The target is a GIY-YIG nuclease family protein from an unclassified Brevundimonas, and the sequence used here may be only one domain of it. Its binding site spans helices, strands and loops, with both hydrophobic and charged side chains.

Target sequence: MKTNEMRLHGDKALTEWEPLWVRVPDGLKEYQPDLRYKVGLYRVLLNGIVMAIGTGTDKGGGMAKRLSDFIRASWSGRNHYVGRQIYENRDRLVVEVLIVGSDSDARKVARGLKRPMVHHHRPEWTVPSLRPQKAKARQKRPARPYDGVFPTIAHAPVHTAA

The binder is a nanobody of 124 residues, which starts as: QVQLVESGGGLVQAGGSLRLSCAASERTLSTSTMGWFRQAPGKEREFVAAIRGSGGSTDYADSVKGRFTISRDNNKNTISLQMNSLKPEDTAVYYCAAGGILAIFPDEREYDHWGQGTQVTVSS

Modelled complex:
Amino acid sequence: MKTNEMRLHGDKALTEWEPLWVRVPDGLKEYQPDLRYKVGLYRVLLNGIVMAIGTGTDKGGGMAKRLSDFIRASWSGRNHYVGRQIYENRDRLVVEVLIVGSDSDARKVARGLKRPMVHHHRPEWTVPSLRPQKAKARQKRPARPYDGVFPTIAHAPVHTAA
Amino acid sequence: QVQLVESGGGLVQAGGSLRLSCAASERTLSTSTMGWFRQAPGKEREFVAAIRGSGGSTDYADSVKGRFTISRDNNKNTISLQMNSLKPEDTAVYYCAAGGILAIFPDEREYDHWGQGTQVTVSS
Repeated sequence: MKTNEMRLHGDKALTEWEPLWVRVPDGLKEYQPDLRYKVGLYRVLLNGIVMAIGTGTDKGGGMAKRLSDFIRASWSGRNHYVGRQIYENRDRLVVEVLIVGSDSDARKVARGLKRPMVHHHRPEWTVPSLRPQKAKARQKRPARPYDGVFPTIAHAPVHTAA
Repeated sequence: QVQLVESGGGLVQAGGSLRLSCAASERTLSTSTMGWFRQAPGKEREFVAAIRGSGGSTDYADSVKGRFTISRDNNKNTISLQMNSLKPEDTAVYYCAAGGILAIFPDEREYDHWGQGTQVTVSS
């Protein structure tokens, strides 16, 4: 009987992909030109705990564009619950990437890897059922990036002290 | 200027083992991704194995998985390739290469520095 762990994503099973995560030094402090056109997954860790996993598959800028979106003072990054959590905690997060490649086949593999990785790690910010109840209940359009609507002070994300 | 020098090549019978080494001339490639590529006569150069500087994660071409092991010694500024259960198909010139921290392992274009190569010949 086969399990999801034995399923291949590209040329590797999930257990073979997992050790290939690599830390991006200062990954949320400045633009990362070495990640331009590279595609794969990103993850962010707070105190060693994986908090979010997503794709970096943009055709124009790849992973570099995705990570830079989290640190810009743009409305699109802060209208999304995960984006707001990453932005507000960016000084305390470690960023890692799983680099799959740089072409359309790599984008396809990366998109297929996200769900198994989310199931494996259960990151609090990415799994909607693990979010604070107020943040989940208040989301009008989870993907609408910059319509100008921000959560009110009553819906603010949990703040953490240094 | 980074110089990479391979050693440990030679002639070996099928089923035998060899250990290749690659020494870097400059003090620190400790954060660089380093790897081994090979080229048989009349064929394209192909990826063999690579290792990250940070975290030490590795990857291998399917044709060598389970037989070859890449390792890194940052104190000696070297990487090595332990090659076991060698086959005639492993005959090639083996090149050491170094690239950036985030290099895509099998992509030759990610590697800025290359050694001159060392011959490995596996007789049947």

Numbering runs sequentially along each chain and follows no antibody scheme. Every structure and binding outcome here is computed, not measured. Each mutant is compared with the parent, the best design so far.

The first mutant changes I to V at position 104, P to S at 106 and D to K at 112, all in CDR3, and is computed to be strongly unfavorable. In the parent, binder I104 lies against target K38 and G101, while the other two positions make no steady contact. The mutant has no reliable binding pose. A shorter side chain at 104 may cost packing, but the three effects cannot be separated.

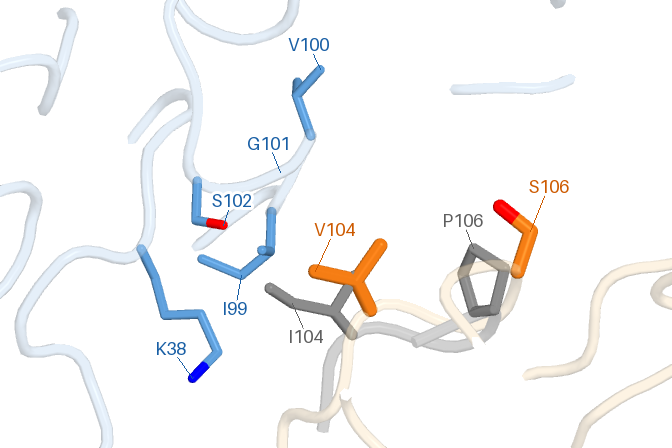
I to V at 104 and P to S at 106 near target K38, I99 and G101, with old side chains gray, new ones orange and target residues blue. Dashes in these pictures mark polar contacts in a single prediction; only those that persist from model to model count as bonds in the text.

Changing I to P at position 101 of CDR3 is computed to be neutral. Neither residue touches the target consistently, and the loop appears to tolerate proline's restricted backbone. The parent stays.

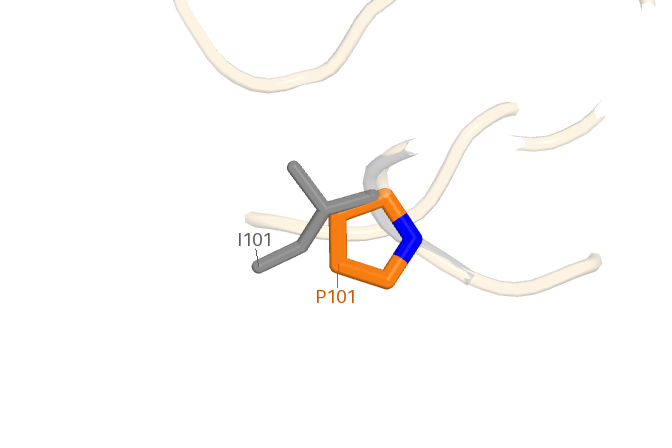
I to P at 101, with no target residue near enough to draw.

In CDR1, S to R at position 30 is computed to be unfavorable. The serine has no lasting contact with the target, yet arginine leaves the pose uncertain. The contacts do not explain this result.

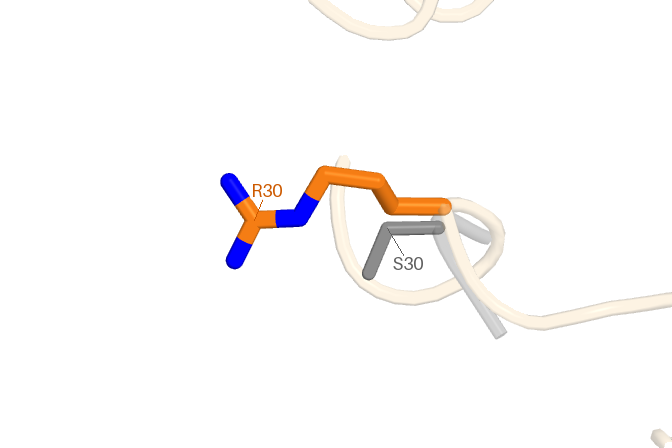
S to R at 30, with no target residue within drawing range.

The mutation D to A at position 59, in CDR2, is computed to be highly unfavorable. Binder D59 forms a salt bridge with target K12, and without it the mutant finds no dependable pose. Alanine probably gives up that attraction while offering little in its place.

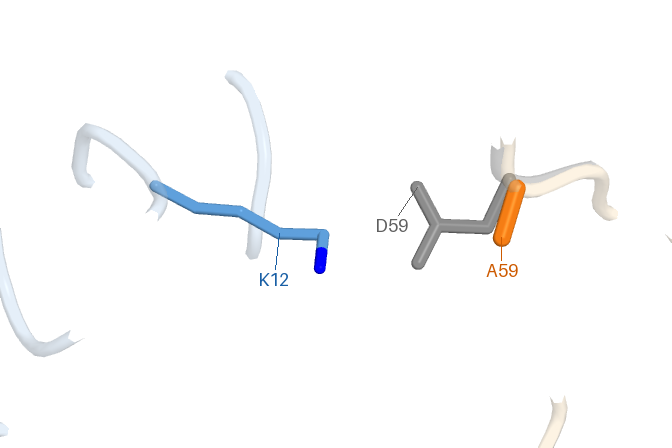
D to A at 59 beside target K12, with the mutant laid onto the parent's pose.

Three CDR3 mutations come together next: L to S at position 102, A to F at 103 and R to L at 109. The set is computed to be strongly unfavorable. Binder L102 rests on target V22, L35 and I99, and its backbone hydrogen-bonds to target K38. Binder A103 and R109 only graze target K38 and S102, respectively. No clear pose survives. Putting a small polar serine on a hydrophobic patch is a plausible cause, though the other mutations may contribute.

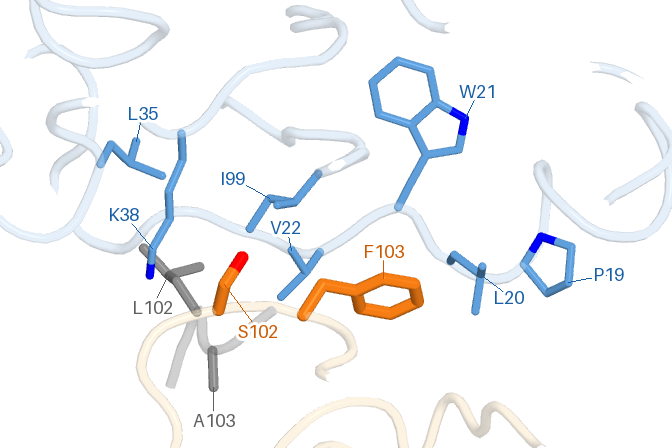
L to S at 102 and A to F at 103, overlaid on the parent's pose near target V22, L35, K38 and I99.

On its own, I to L at position 104 is computed to be unfavorable. The parent's packing against target K38 and G101 gives way to an uncertain pose. Leucine is the same size as isoleucine but branches farther from the backbone, which suggests that shape matters here.

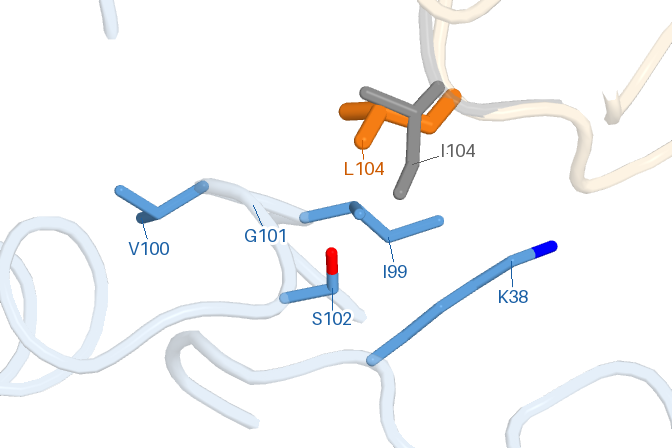
I to L at 104 near target K38, G101 and S102.

Pairing R to L at position 52 with I to L at 104 is computed to be very unfavorable. Binder R52, in CDR2, lies against target V22 in the parent, and this mutant has no well-defined pose either. The drop exceeds that for the mutation at 104 alone, so leucine seems a poor substitute at 52, perhaps because it lacks arginine's reach.

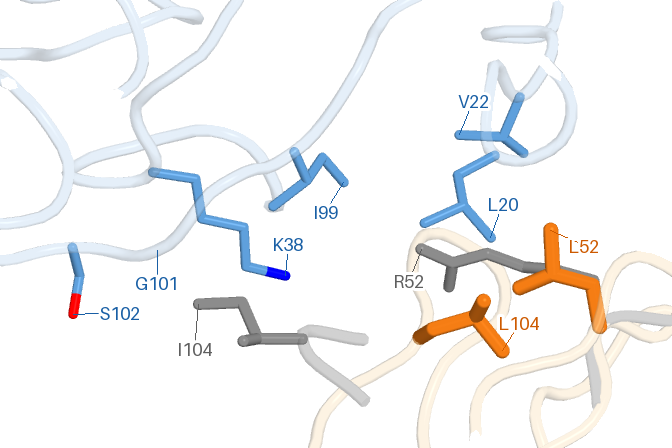
R to L at 52 and I to L at 104, laid onto the parent's pose near target L20, V22, K38 and G101.

With S to G at position 57 and I to P at 101, the net effect is computed to be neutral. Binder S57, in CDR2, sits against target L20, whereas glycine only brushes target P19 and L20. The proline lightly touches target V22, and binder F105 gains packing on target L20, possibly making up for the serine. The starting design remains the parent.

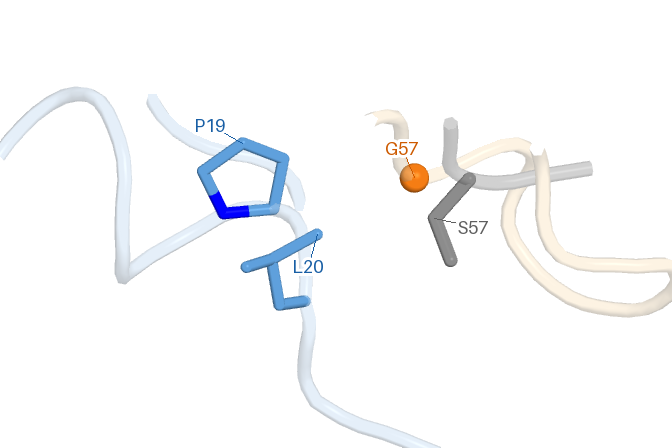
S to G at 57 beside target P19 and L20.

The single mutation L to Y at position 102 is computed to be strongly favorable. Tyrosine keeps leucine's contacts with target V22 and L35 and reaches D34 and V97, while the backbone hydrogen bond to target K38 drops out. Its broad ring probably covers the hydrophobic patch more fully, with a hydroxyl suited to the polar edge. Binder R52 loses its packing on target V22, and framework D62 no longer sits close to target D11, which may relieve repulsion between like charges. This mutant becomes the parent.

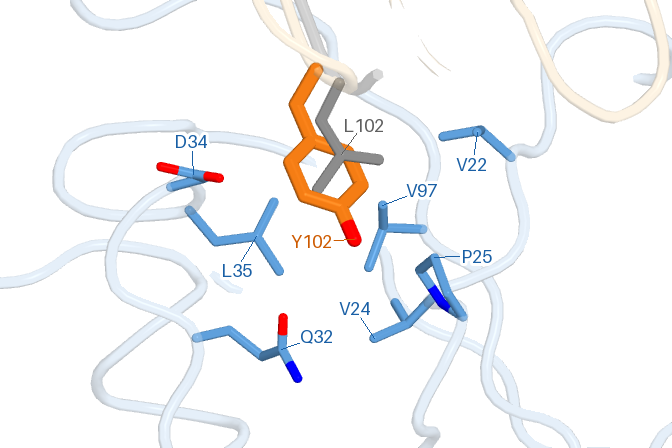
L to Y at 102 among target V22, V24, D34, L35 and V97.

Changing D to Y at position 59 along with Y to T at 102 is computed to be highly unfavorable. The pair removes both the salt bridge to target K12 and the ring that covers target V22, D34, L35 and V97, and no trustworthy pose remains. Either loss could be responsible.

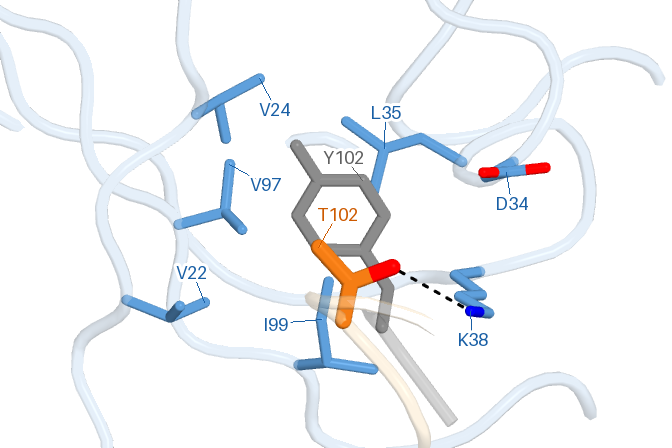
Y to T at 102 near target V22, D34, L35 and V97.

A mutant carrying S to G at position 57, I to P at 101 and P to S at 106 is computed to be favorable. Glycine again trades packing on target L20 for light contact with P19 and L20. Position 101 shifts from target P25 to D34, position 106 still makes no steady contact, and binder Y102 adds target V24. The first two mutations were neutral together earlier, so the gain could come from serine 106, from the tyrosine background, or from both. All three pass into the new parent.

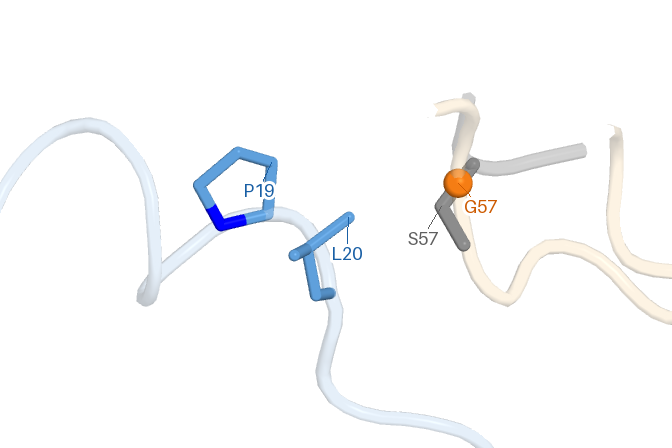
S to G at 57 next to target P19 and L20.

Together, D to T at position 59 and D to K at 112 are computed to be favorable. Threonine gives up the salt bridge with target K12 and packs against target L20, while position 112 stays without a steady partner. Binder R52 returns to target V22, although binder P101, Y102 and I104 lose packing on target D34, I99 and S102, respectively. The salt bridge is thus dispensable in this design, perhaps because threonine supplies a replacement contact. The charge reversal at 112 may also matter, so neither mutation gets sole credit. Both are carried forward.

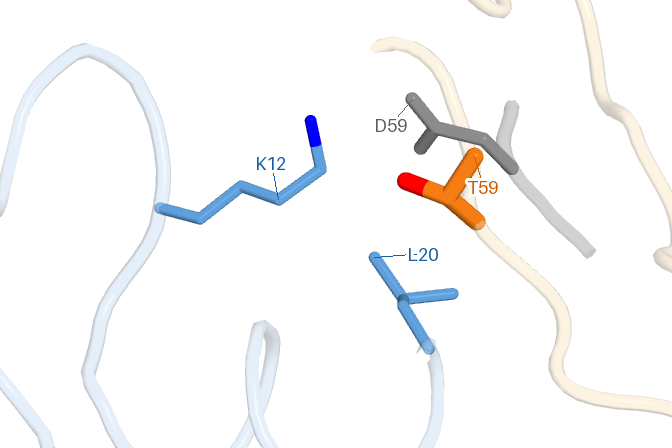
D to T at 59 with target K12 and L20.

Introducing G to L at position 57 and P to F at 101 is computed to be strongly unfavorable. Both positions only skim the target in the parent. Leucine now presses on target L20 and phenylalanine on target V22 and P25, but binder T59 and F105 both lose their hold on L20. The added bulk may displace better-fitting neighbors, so a new contact is not necessarily a gain.

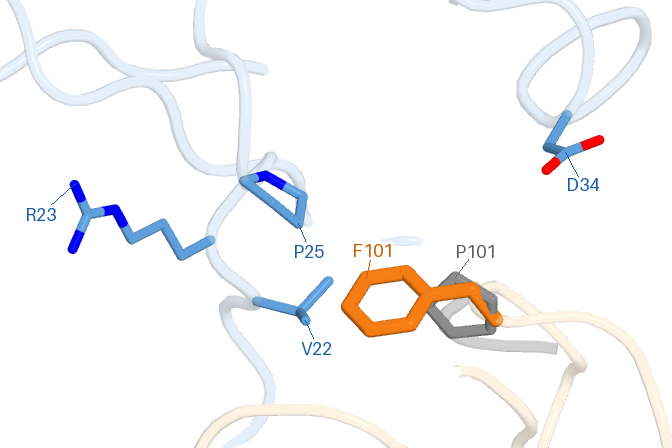
P to F at 101 near target V22, R23, P25 and D34.

The combination of T to F at position 58 and Y to P at 102 is computed to be very unfavorable. Binder T58, in CDR2, only grazes target L20, whereas Y102 spreads across target V22, V24, D34, L35 and V97. The mutant's pose is unresolved. Proline cannot cover that surface and may distort the loop, though the phenylalanine could also play a part.

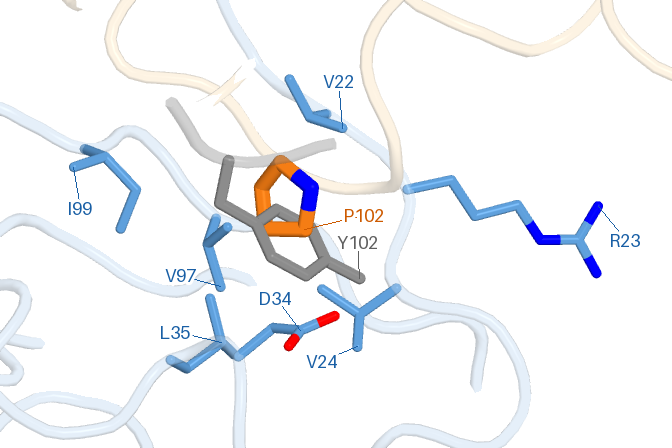
Y to P at 102 near target V22, V24, D34, L35 and V97.

Alone, Y to A at position 102 is computed to be unfavorable. The ring's packing disappears, leaving position 102 with a backbone hydrogen bond to target K38, and binder G57 gains a backbone-to-backbone hydrogen bond with target P19. These bonds apparently cannot make up for the lost side chain, and the parent stays.

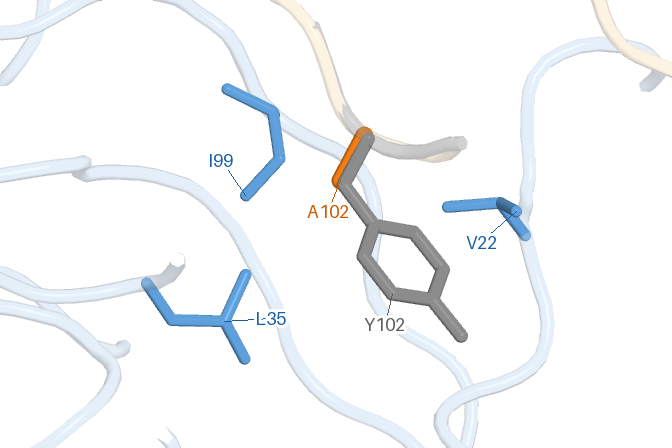
Y to A at 102 near target V22, L35 and I99, with the parent laid onto the mutant's pose.

The best design overall carries G57, T59, P101, Y102, S106 and K112. It is computed to be far more favorable than the start, with a confidently predicted interface.

Its sequence is: QVQLVESGGGLVQAGGSLRLSCAASERTLSTSTMGWFRQAPGKEREFVAAIRGSGGGTTYADSVKGRFTISRDNNKNTISLQMNSLKPEDTAVYYCAAGGPYAIFSDEREYKHWGQGTQVTVSS

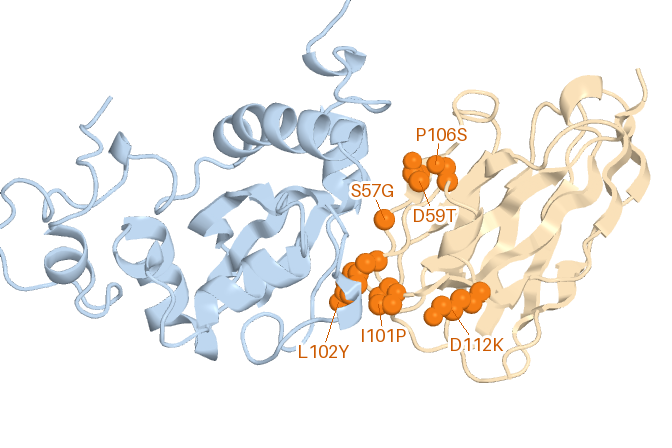
The whole final complex, with the target pale blue, the binder pale orange and side chains that differ from the start as orange spheres.

For this target, the predictions favor above all a large aromatic side chain at binder position 102, where tyrosine covers target V22, V24, D34, L35 and V97. They favor keeping isoleucine at 104 against target K38 and G101, and the long arginine at 52 against target V22. Target L20 is met by binder T59 and F105, with a small residue at 57 that may leave them room. Position 59 appears to need a side chain with a partner, either aspartate for target K12 or threonine for target L20. The modelled interface also has salt bridges from binder E110 to target K38 and from framework K65 to target E16, though no mutant tests them. The predictions argue against small residues at 102, leucine at 52 or 104, alanine at 59, arginine at 30, and added bulk at 57 and 101 together.